The target is a probable bacterial nicotinate-nucleotide adenylyltransferase.

Target sequence: MRFGILGGTFDPIHFGHLRTAEEVGEIFELKKVFLIPSKKPPHKKGRPVSPFSDRVDMLRLAIKGSQRLDVLDIEGKRPGYSYTIDTLKDIASNTGLGKTQDIYFILGIDAFMEISTWKDYKELFCYSNFVVVDRPGYDNNREDILKELGIRYVKRRDKRSFCLESGKSLFFISVTFMDISSTQIRELIRKGKSVSFLLPEEVKGYILKKGLYRNEVY

Starting minibinder: MNKEELKELARMMLDIYENDKELVQKRKEIINENVDLEVDDFAKLFFPNIDLDEDMDDDDMEEFEDLVALFYALIIVDSEDSKKRLEDFVNQ

Predicted starting complex, target first:
Amino acid sequence: MRFGILGGTFDPIHFGHLRTAEEVGEIFELKKVFLIPSKKPPHKKGRPVSPFSDRVDMLRLAIKGSQRLDVLDIEGKRPGYSYTIDTLKDIASNTGLGKTQDIYFILGIDAFMEISTWKDYKELFCYSNFVVVDRPGYDNNREDILKELGIRYVKRRDKRSFCLESGKSLFFISVTFMDISSTQIRELIRKGKSVSFLLPEEVKGYILKKGLYRNEVY
Amino acid sequence: MNKEELKELARMMLDIYENDKELVQKRKEIINENVDLEVDDFAKLFFPNIDLDEDMDDDDMEEFEDLVALFYALIIVDSEDSKKRLEDFVNQ
Repeated sequence: MRFGILGGTFDPIHFGHLRTAEEVGEIFELKKVFLIPSKKPPHKKGRPVSPFSDRVDMLRLAIKGSQRLDVLDIEGKRPGYSYTIDTLKDIASNTGLGKTQDIYFILGIDAFMEISTWKDYKELFCYSNFVVVDRPGYDNNREDILKELGIRYVKRRDKRSFCLESGKSLFFISVTFMDISSTQIRELIRKGKSVSFLLPEEVKGYILKKGLYRNEVY
Repeated sequence: MNKEELKELARMMLDIYENDKELVQKRKEIINENVDLEVDDFAKLFFPNIDLDEDMDDDDMEEFEDLVALFYALIIVDSEDSKKRLEDFVNQ
């Protein structure tokens, strides 16, 4: 069974996340795409992050009724900071989730450009296939990025996907781009402005009921 | 290529890896010197008469490229996992 993994803080989840997960799931015929919230994201030290339980609750509300999207709170069960390599290793050890050849790790091009800062980043490519989602206005040479990262490859026929030494593949794709970010949503709420149509209405209701993001530090 | 032809390709990949070590070493030298190889060119390094001009449906094309990915890992790093997956594909 092929399945996808989309990691993130999800503070909050929004339609940009949901659309990306759905479209990648369609393109690669993934039976499931697991949204995996970070418990203690290492790249966001010093910024207040909503409680993990609230972020999980919002994810579950956002995907309610979906046949493809699901939530995996595996990082909530570990001490310390959330590192992708540890999550992939945990998934690889679990006989219920399949083999590493069936795993498709999904990330945006901006995150991929910084992947060399991730814990044990070269080892990541042994634990899953990688799907890098491009965005409009980002002009990059894929081969140059891989060469700079020291990643050896054989180029697939589409000229934008690559066979890696791990036996896994790296794909660069485009999906429907929504210029929506969690930062923008948090700022709108702080300013008392509407976030309607940026995220699911049940998630908006949860945010208002819990009072999230109203008193964020400038 | 169809499914039967792809199984035969995988058998030949395994046979080359196990039984033609001189060819494997000479091709590794070419691969190491050429950082921008494409899957079709890589396949022709080992299978010079392979017919890649056939129309493949999308599933067969994906399977061809996945076999190349496994063979690449097998050739470059002697991947035991890739060897096992090629064997599993042959025995489906």

All structures and binding effects here are model predictions, and experiments might show something different.

We begin with Y72->F/I76->M, which is predicted to boost binding and becomes the working design. Both positions lie in the binder's fourth helix. Without its hydroxyl, the ring at 72 loses a hydrogen bond to the backbone of target Y153, but still rests against Y153, V154 and L164 and now reaches R152. Position 76 shifts from target E165 to R152. This suggests that the ring matters more than its hydroxyl, though either mutation could supply the gain.

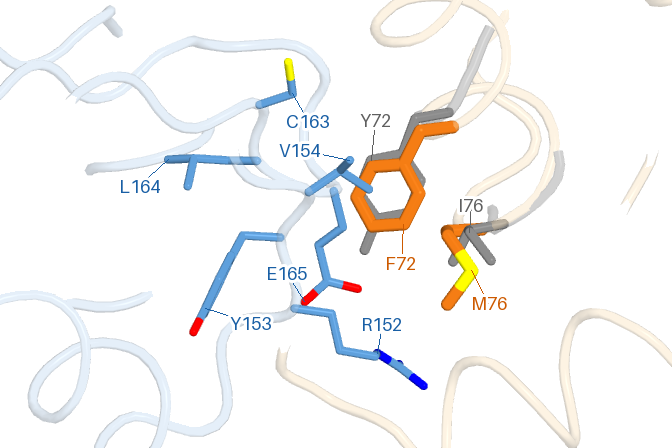
Y72->F/I76->M beside target R152 to V154 and C163 to E165, with old side chains gray, new ones orange and target residues blue. The close-ups each come from a single predicted structure, whose polar contacts are dashed; only those that persist from model to model count as bonds in the text.

In the same helix, E65->D/D66->Y ranks worse. Both original acids form salt bridges with target R156. The shorter aspartate at 65 pairs with R157 instead, and the tyrosine finds no lasting partner, so leaving R156 without either acid is a likely cost.

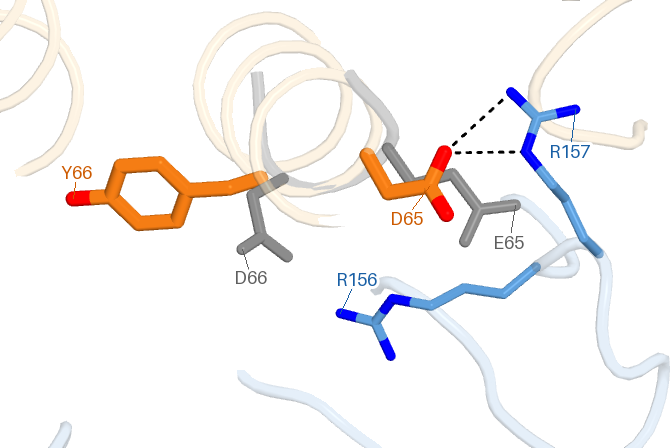
E65->D/D66->Y with target R156 and R157.

E65->Y/V77->Q ranks better, and we keep it. The tyrosine still lies against target R156 and hydrogen bonds to the backbone of R157, while the glutamine only grazes E165. The salt bridges from 65 and 66 to R156 disappear here too, but the fourth helix gains contacts with target C163, S166 and G167, which may compensate.

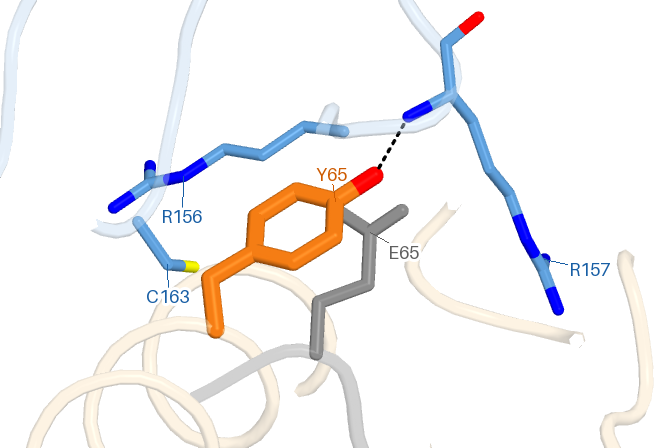
E65->Y with target R156, R157 and C163.

Next, D40->Y/L52->W is predicted to diminish binding. In the binder's third helix, position 40 exchanges a salt bridge with target R157 for simple packing, and the loop tryptophan makes no stable contact. Added bulk seems a poor substitute for the charge pair.

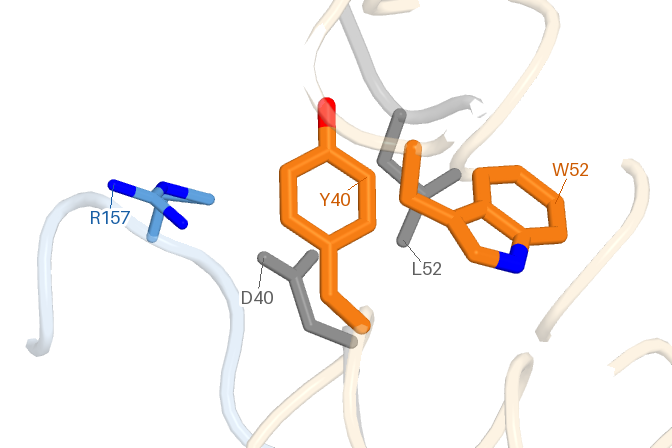
D40->Y/L52->W with target R157.

With Y65->E/A73->G the ranking is better, giving a new working design. The restored glutamate and its neighbor D66 both pair with target R156 again. Glycine leaves the fourth helix only brushing target residues 164 to 167, and binder L70 now meets target Q101. Recovered charge pairing and reduced crowding may both help.

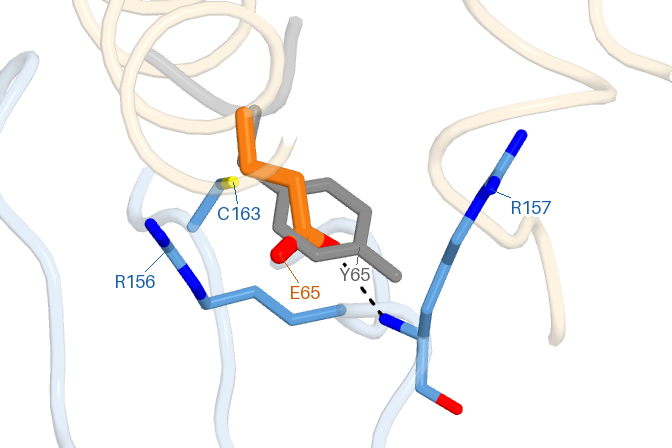
Y65->E with target R156, R157 and C163.

L37->W/G73->D ranks far worse. The loop tryptophan keeps its backbone hydrogen bond to target K155, adds one to Y153 and touches V154, while the aspartate presses on G167. Elsewhere, binder E62 loses its salt bridge to target R2. The contacts do not readily explain so large a drop, although a charged group at 73 may be hard to accommodate so near the target.

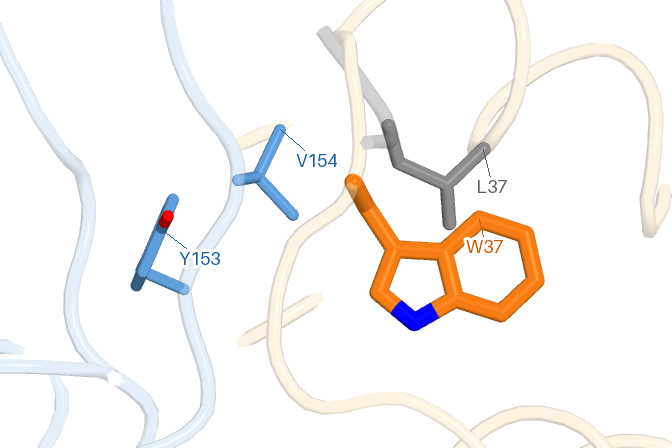
L37->W with target Y153 and V154.

The loop mutations L52->H/S79->G leave the ranking essentially unchanged and are not kept. A backbone hydrogen bond to target R157 and a faint contact with S166 both vanish, suggesting that neither contributes much.

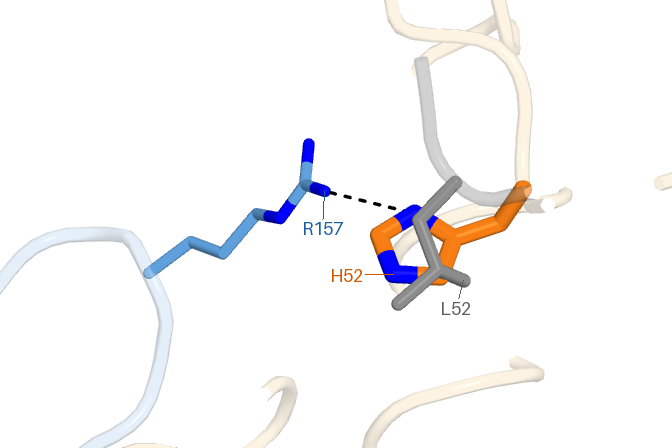
L52->H with target R157.

L70->Y/F72->E is predicted to diminish binding sharply. In the working design, L70 touches target Q101, and F72 covers the patch around target V154, C163 and L164. The variant cannot be placed reliably, so there are no new contacts to read. Putting a charge on that largely nonpolar patch is a plausible cause, but the tyrosine may share the blame.

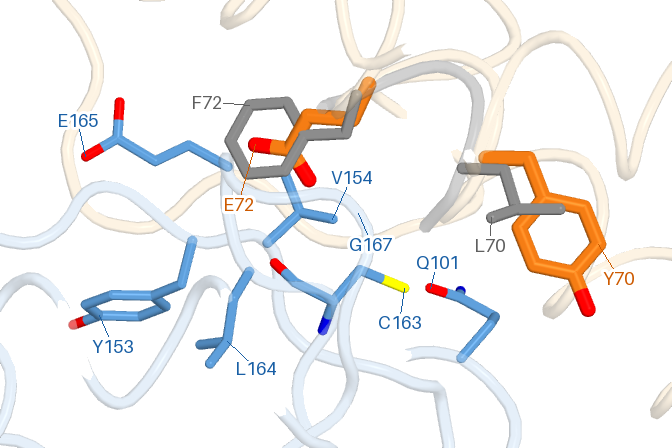
L70->Y/F72->E with target residues including Q101, V154, C163 and L164.

For N32->D/V39->A, predicted binding holds about level, and the working design stays. In the binder's second helix, position 32 turns a hydrogen bond with target R152 into a salt bridge. In the third, alanine loses valine's packing against target V154 and R156 but retains the backbone bond to K155. The effects may cancel, or both may be small.

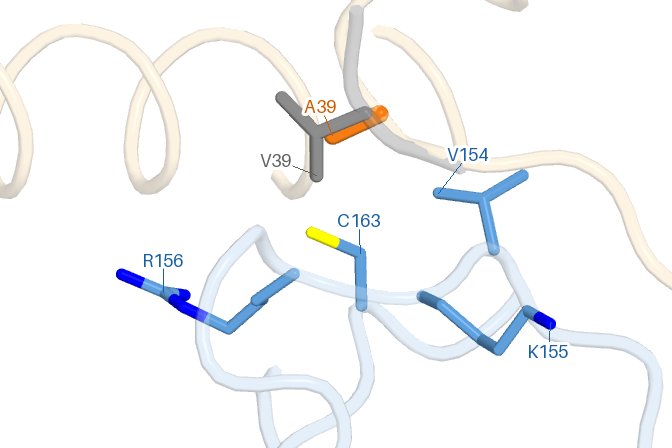
V39->A with target V154, K155, R156 and C163.

E65->R/R85->I ranks worse. Arginine at 65 brings a positive charge beside target R156, which loses its salt bridges to binder positions 65 and 66. In the fifth helix, isoleucine still touches target Q101 but gives up a salt bridge to D102 and a hydrogen bond to the backbone of G98. A new pairing of binder D53 with target R157 apparently cannot make up the difference.

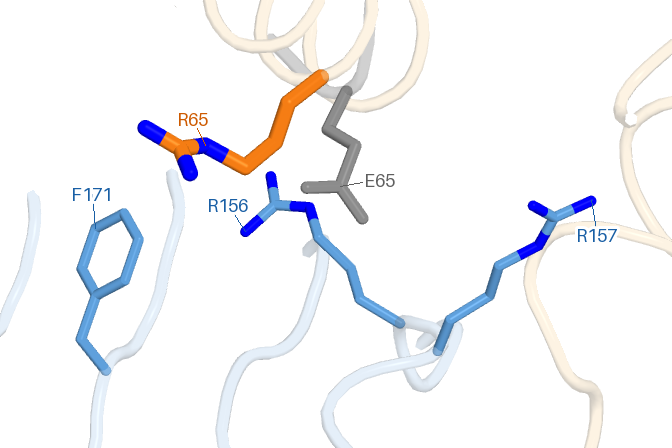
E65->R with target R156, R157 and F171.

F72->D/R85->L ranks far worse. It removes both the ring lying over target V154 and L164 and the charge facing D102, and no dependable bound arrangement emerges. Since the previous variant still docks with a similar nonpolar residue at 85, suspicion falls mainly on the acid at 72.

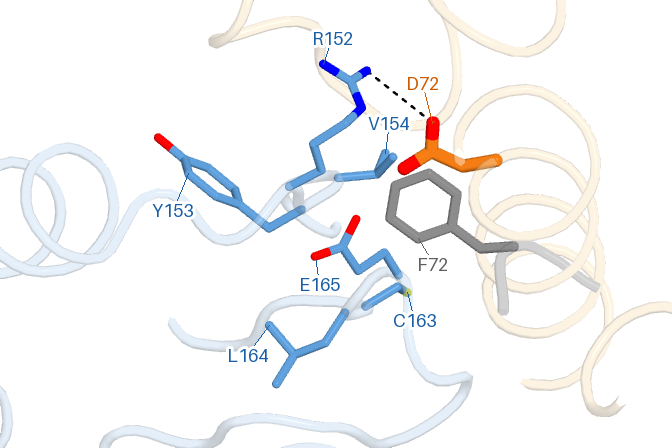
F72->D with target R152 to V154 and C163 to E165.

V39->D/L70->S is predicted to diminish binding greatly. Position 39 holds its backbone bond to target K155, but both it and binder F42 lose contact with target V154. Serine, meanwhile, only skims target Q101. Alanine at 39 was tolerated in its pairing, so the trouble may be a charge beside V154, the loss of leucine at 70, or both.

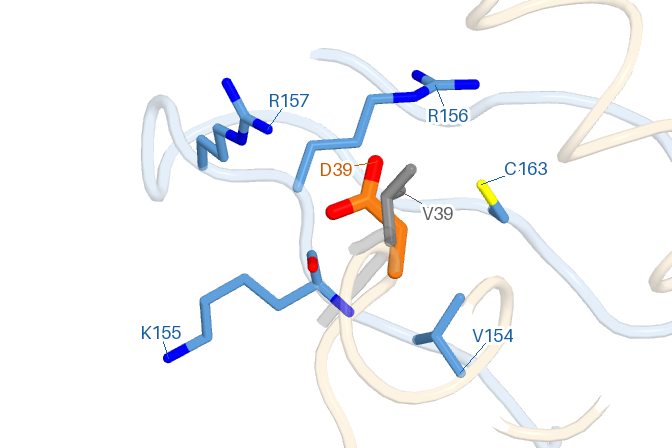
V39->D with target V154 to R157 and C163.

The pair E65->R/R85->H ranks worse than the working design. Like isoleucine, histidine touches target Q101 without replacing arginine's bonds to G98 and D102, and target R156 again loses its acidic partners. Because both trials include arginine at 65, we cannot isolate the cost of changing 85.

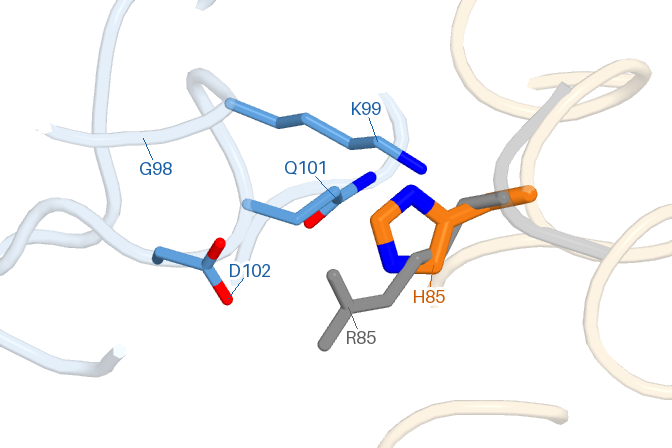
R85->H with target G98, K99, Q101 and D102.

D66->T/Q77->S is predicted to diminish binding. Threonine cannot maintain aspartate's salt bridges to target R2 and R156. Serine trades packing against target E165 for a hydrogen bond to its backbone, while binder D81 loses contacts with target G98 and T100. The losses seem to outweigh the new bond.

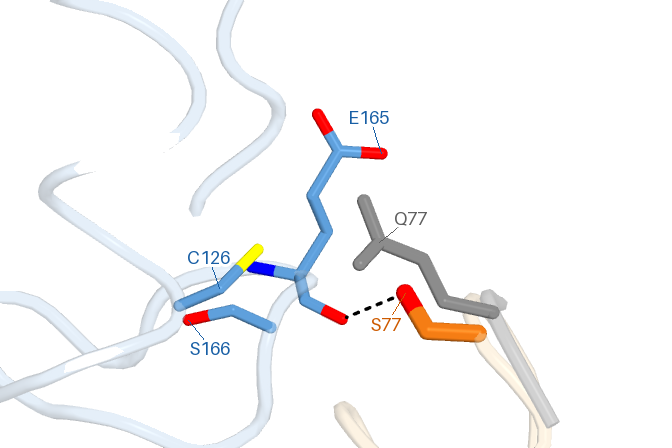
Q77->S with target C126, E165 and S166.

N32->E/V35->E makes no appreciable difference to the ranking and is set aside. Position 32 stays against target R152 but loses its hydrogen bond, and loop position 35 adds a salt bridge to target K147. An extra charge pair does not guarantee a better design.

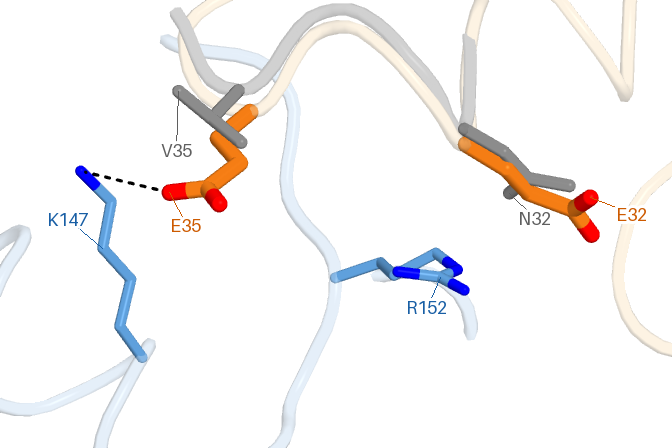
N32->E/V35->E with target K147 and R152.

With G73->Y/M76->K, the design ranks far worse. Beforehand, the glycine sits close to target residues 164 to 167 and the methionine leans on E165. Afterward, the binder's placement is uncertain. A tyrosine may simply not fit at 73, though the lysine could also contribute.

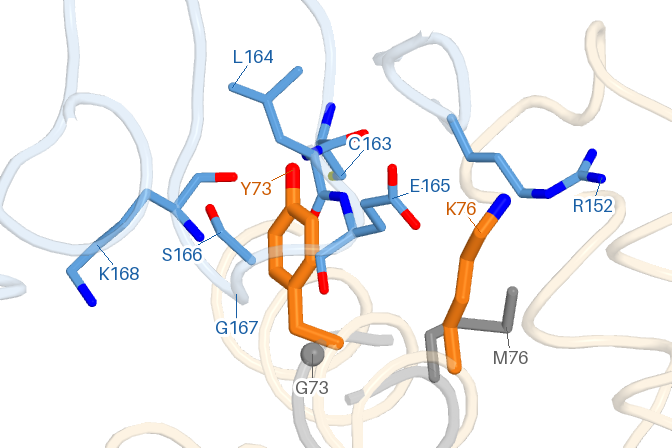
G73->Y/M76->K laid onto the earlier design's pose, with target R152 and C163 to K168.

L52->K/G73->A ranks worse. Lysine puts a positive charge next to target R157, where leucine made a backbone hydrogen bond. Alanine, like glycine, touches the target only lightly, yet binder L70 and E62 lose their contacts with target Q101 and R2, respectively. Charge repulsion and a small displacement of the helix are both reasonable explanations.

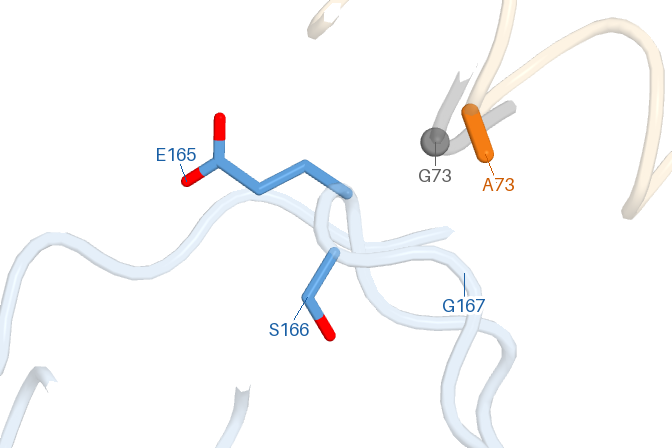
G73->A with target E165, S166 and G167.

The best design overall therefore comes from the fifth trial. It carries Y72->F/A73->G/I76->M/V77->Q, ranks far better than the start and has a confidently predicted interface.

Final sequence: MNKEELKELARMMLDIYENDKELVQKRKEIINENVDLEVDDFAKLFFPNIDLDEDMDDDDMEEFEDLVALFFGLIMQDSEDSKKRLEDFVNQ

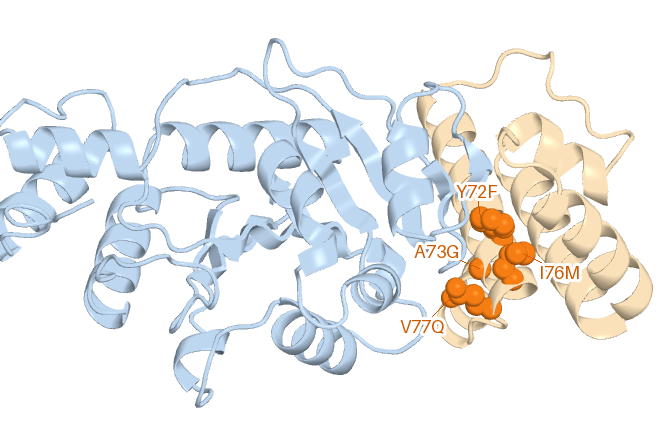
The final complex, with the target pale blue, the binder pale orange and side chains that differ from the start as orange spheres.

So what does this target want? Since mutations came in pairs, preferences at single positions are inferences. The predictions favor a nonpolar center, with binder F72 over target V154, C163 and L164, supported by binder V39 and F42. Alongside it, the backbone at binder positions 37 and 39 pairs with target K155. They also favor a tiny residue at 73, with glycine in the best design, accompanied by leucine at 70, methionine at 76 and glutamine at 77.

Around that center, the predictions favor complementary charges: acids at binder positions 40, 65 and 66 facing target R156 and R157, and arginine at 85 facing target D102. Tyrosine can also serve at 65. What they suggest avoiding is an acid at 39 or 72, bulk or charge at 73, and a positive charge at 52 or 65, beside the target's arginines.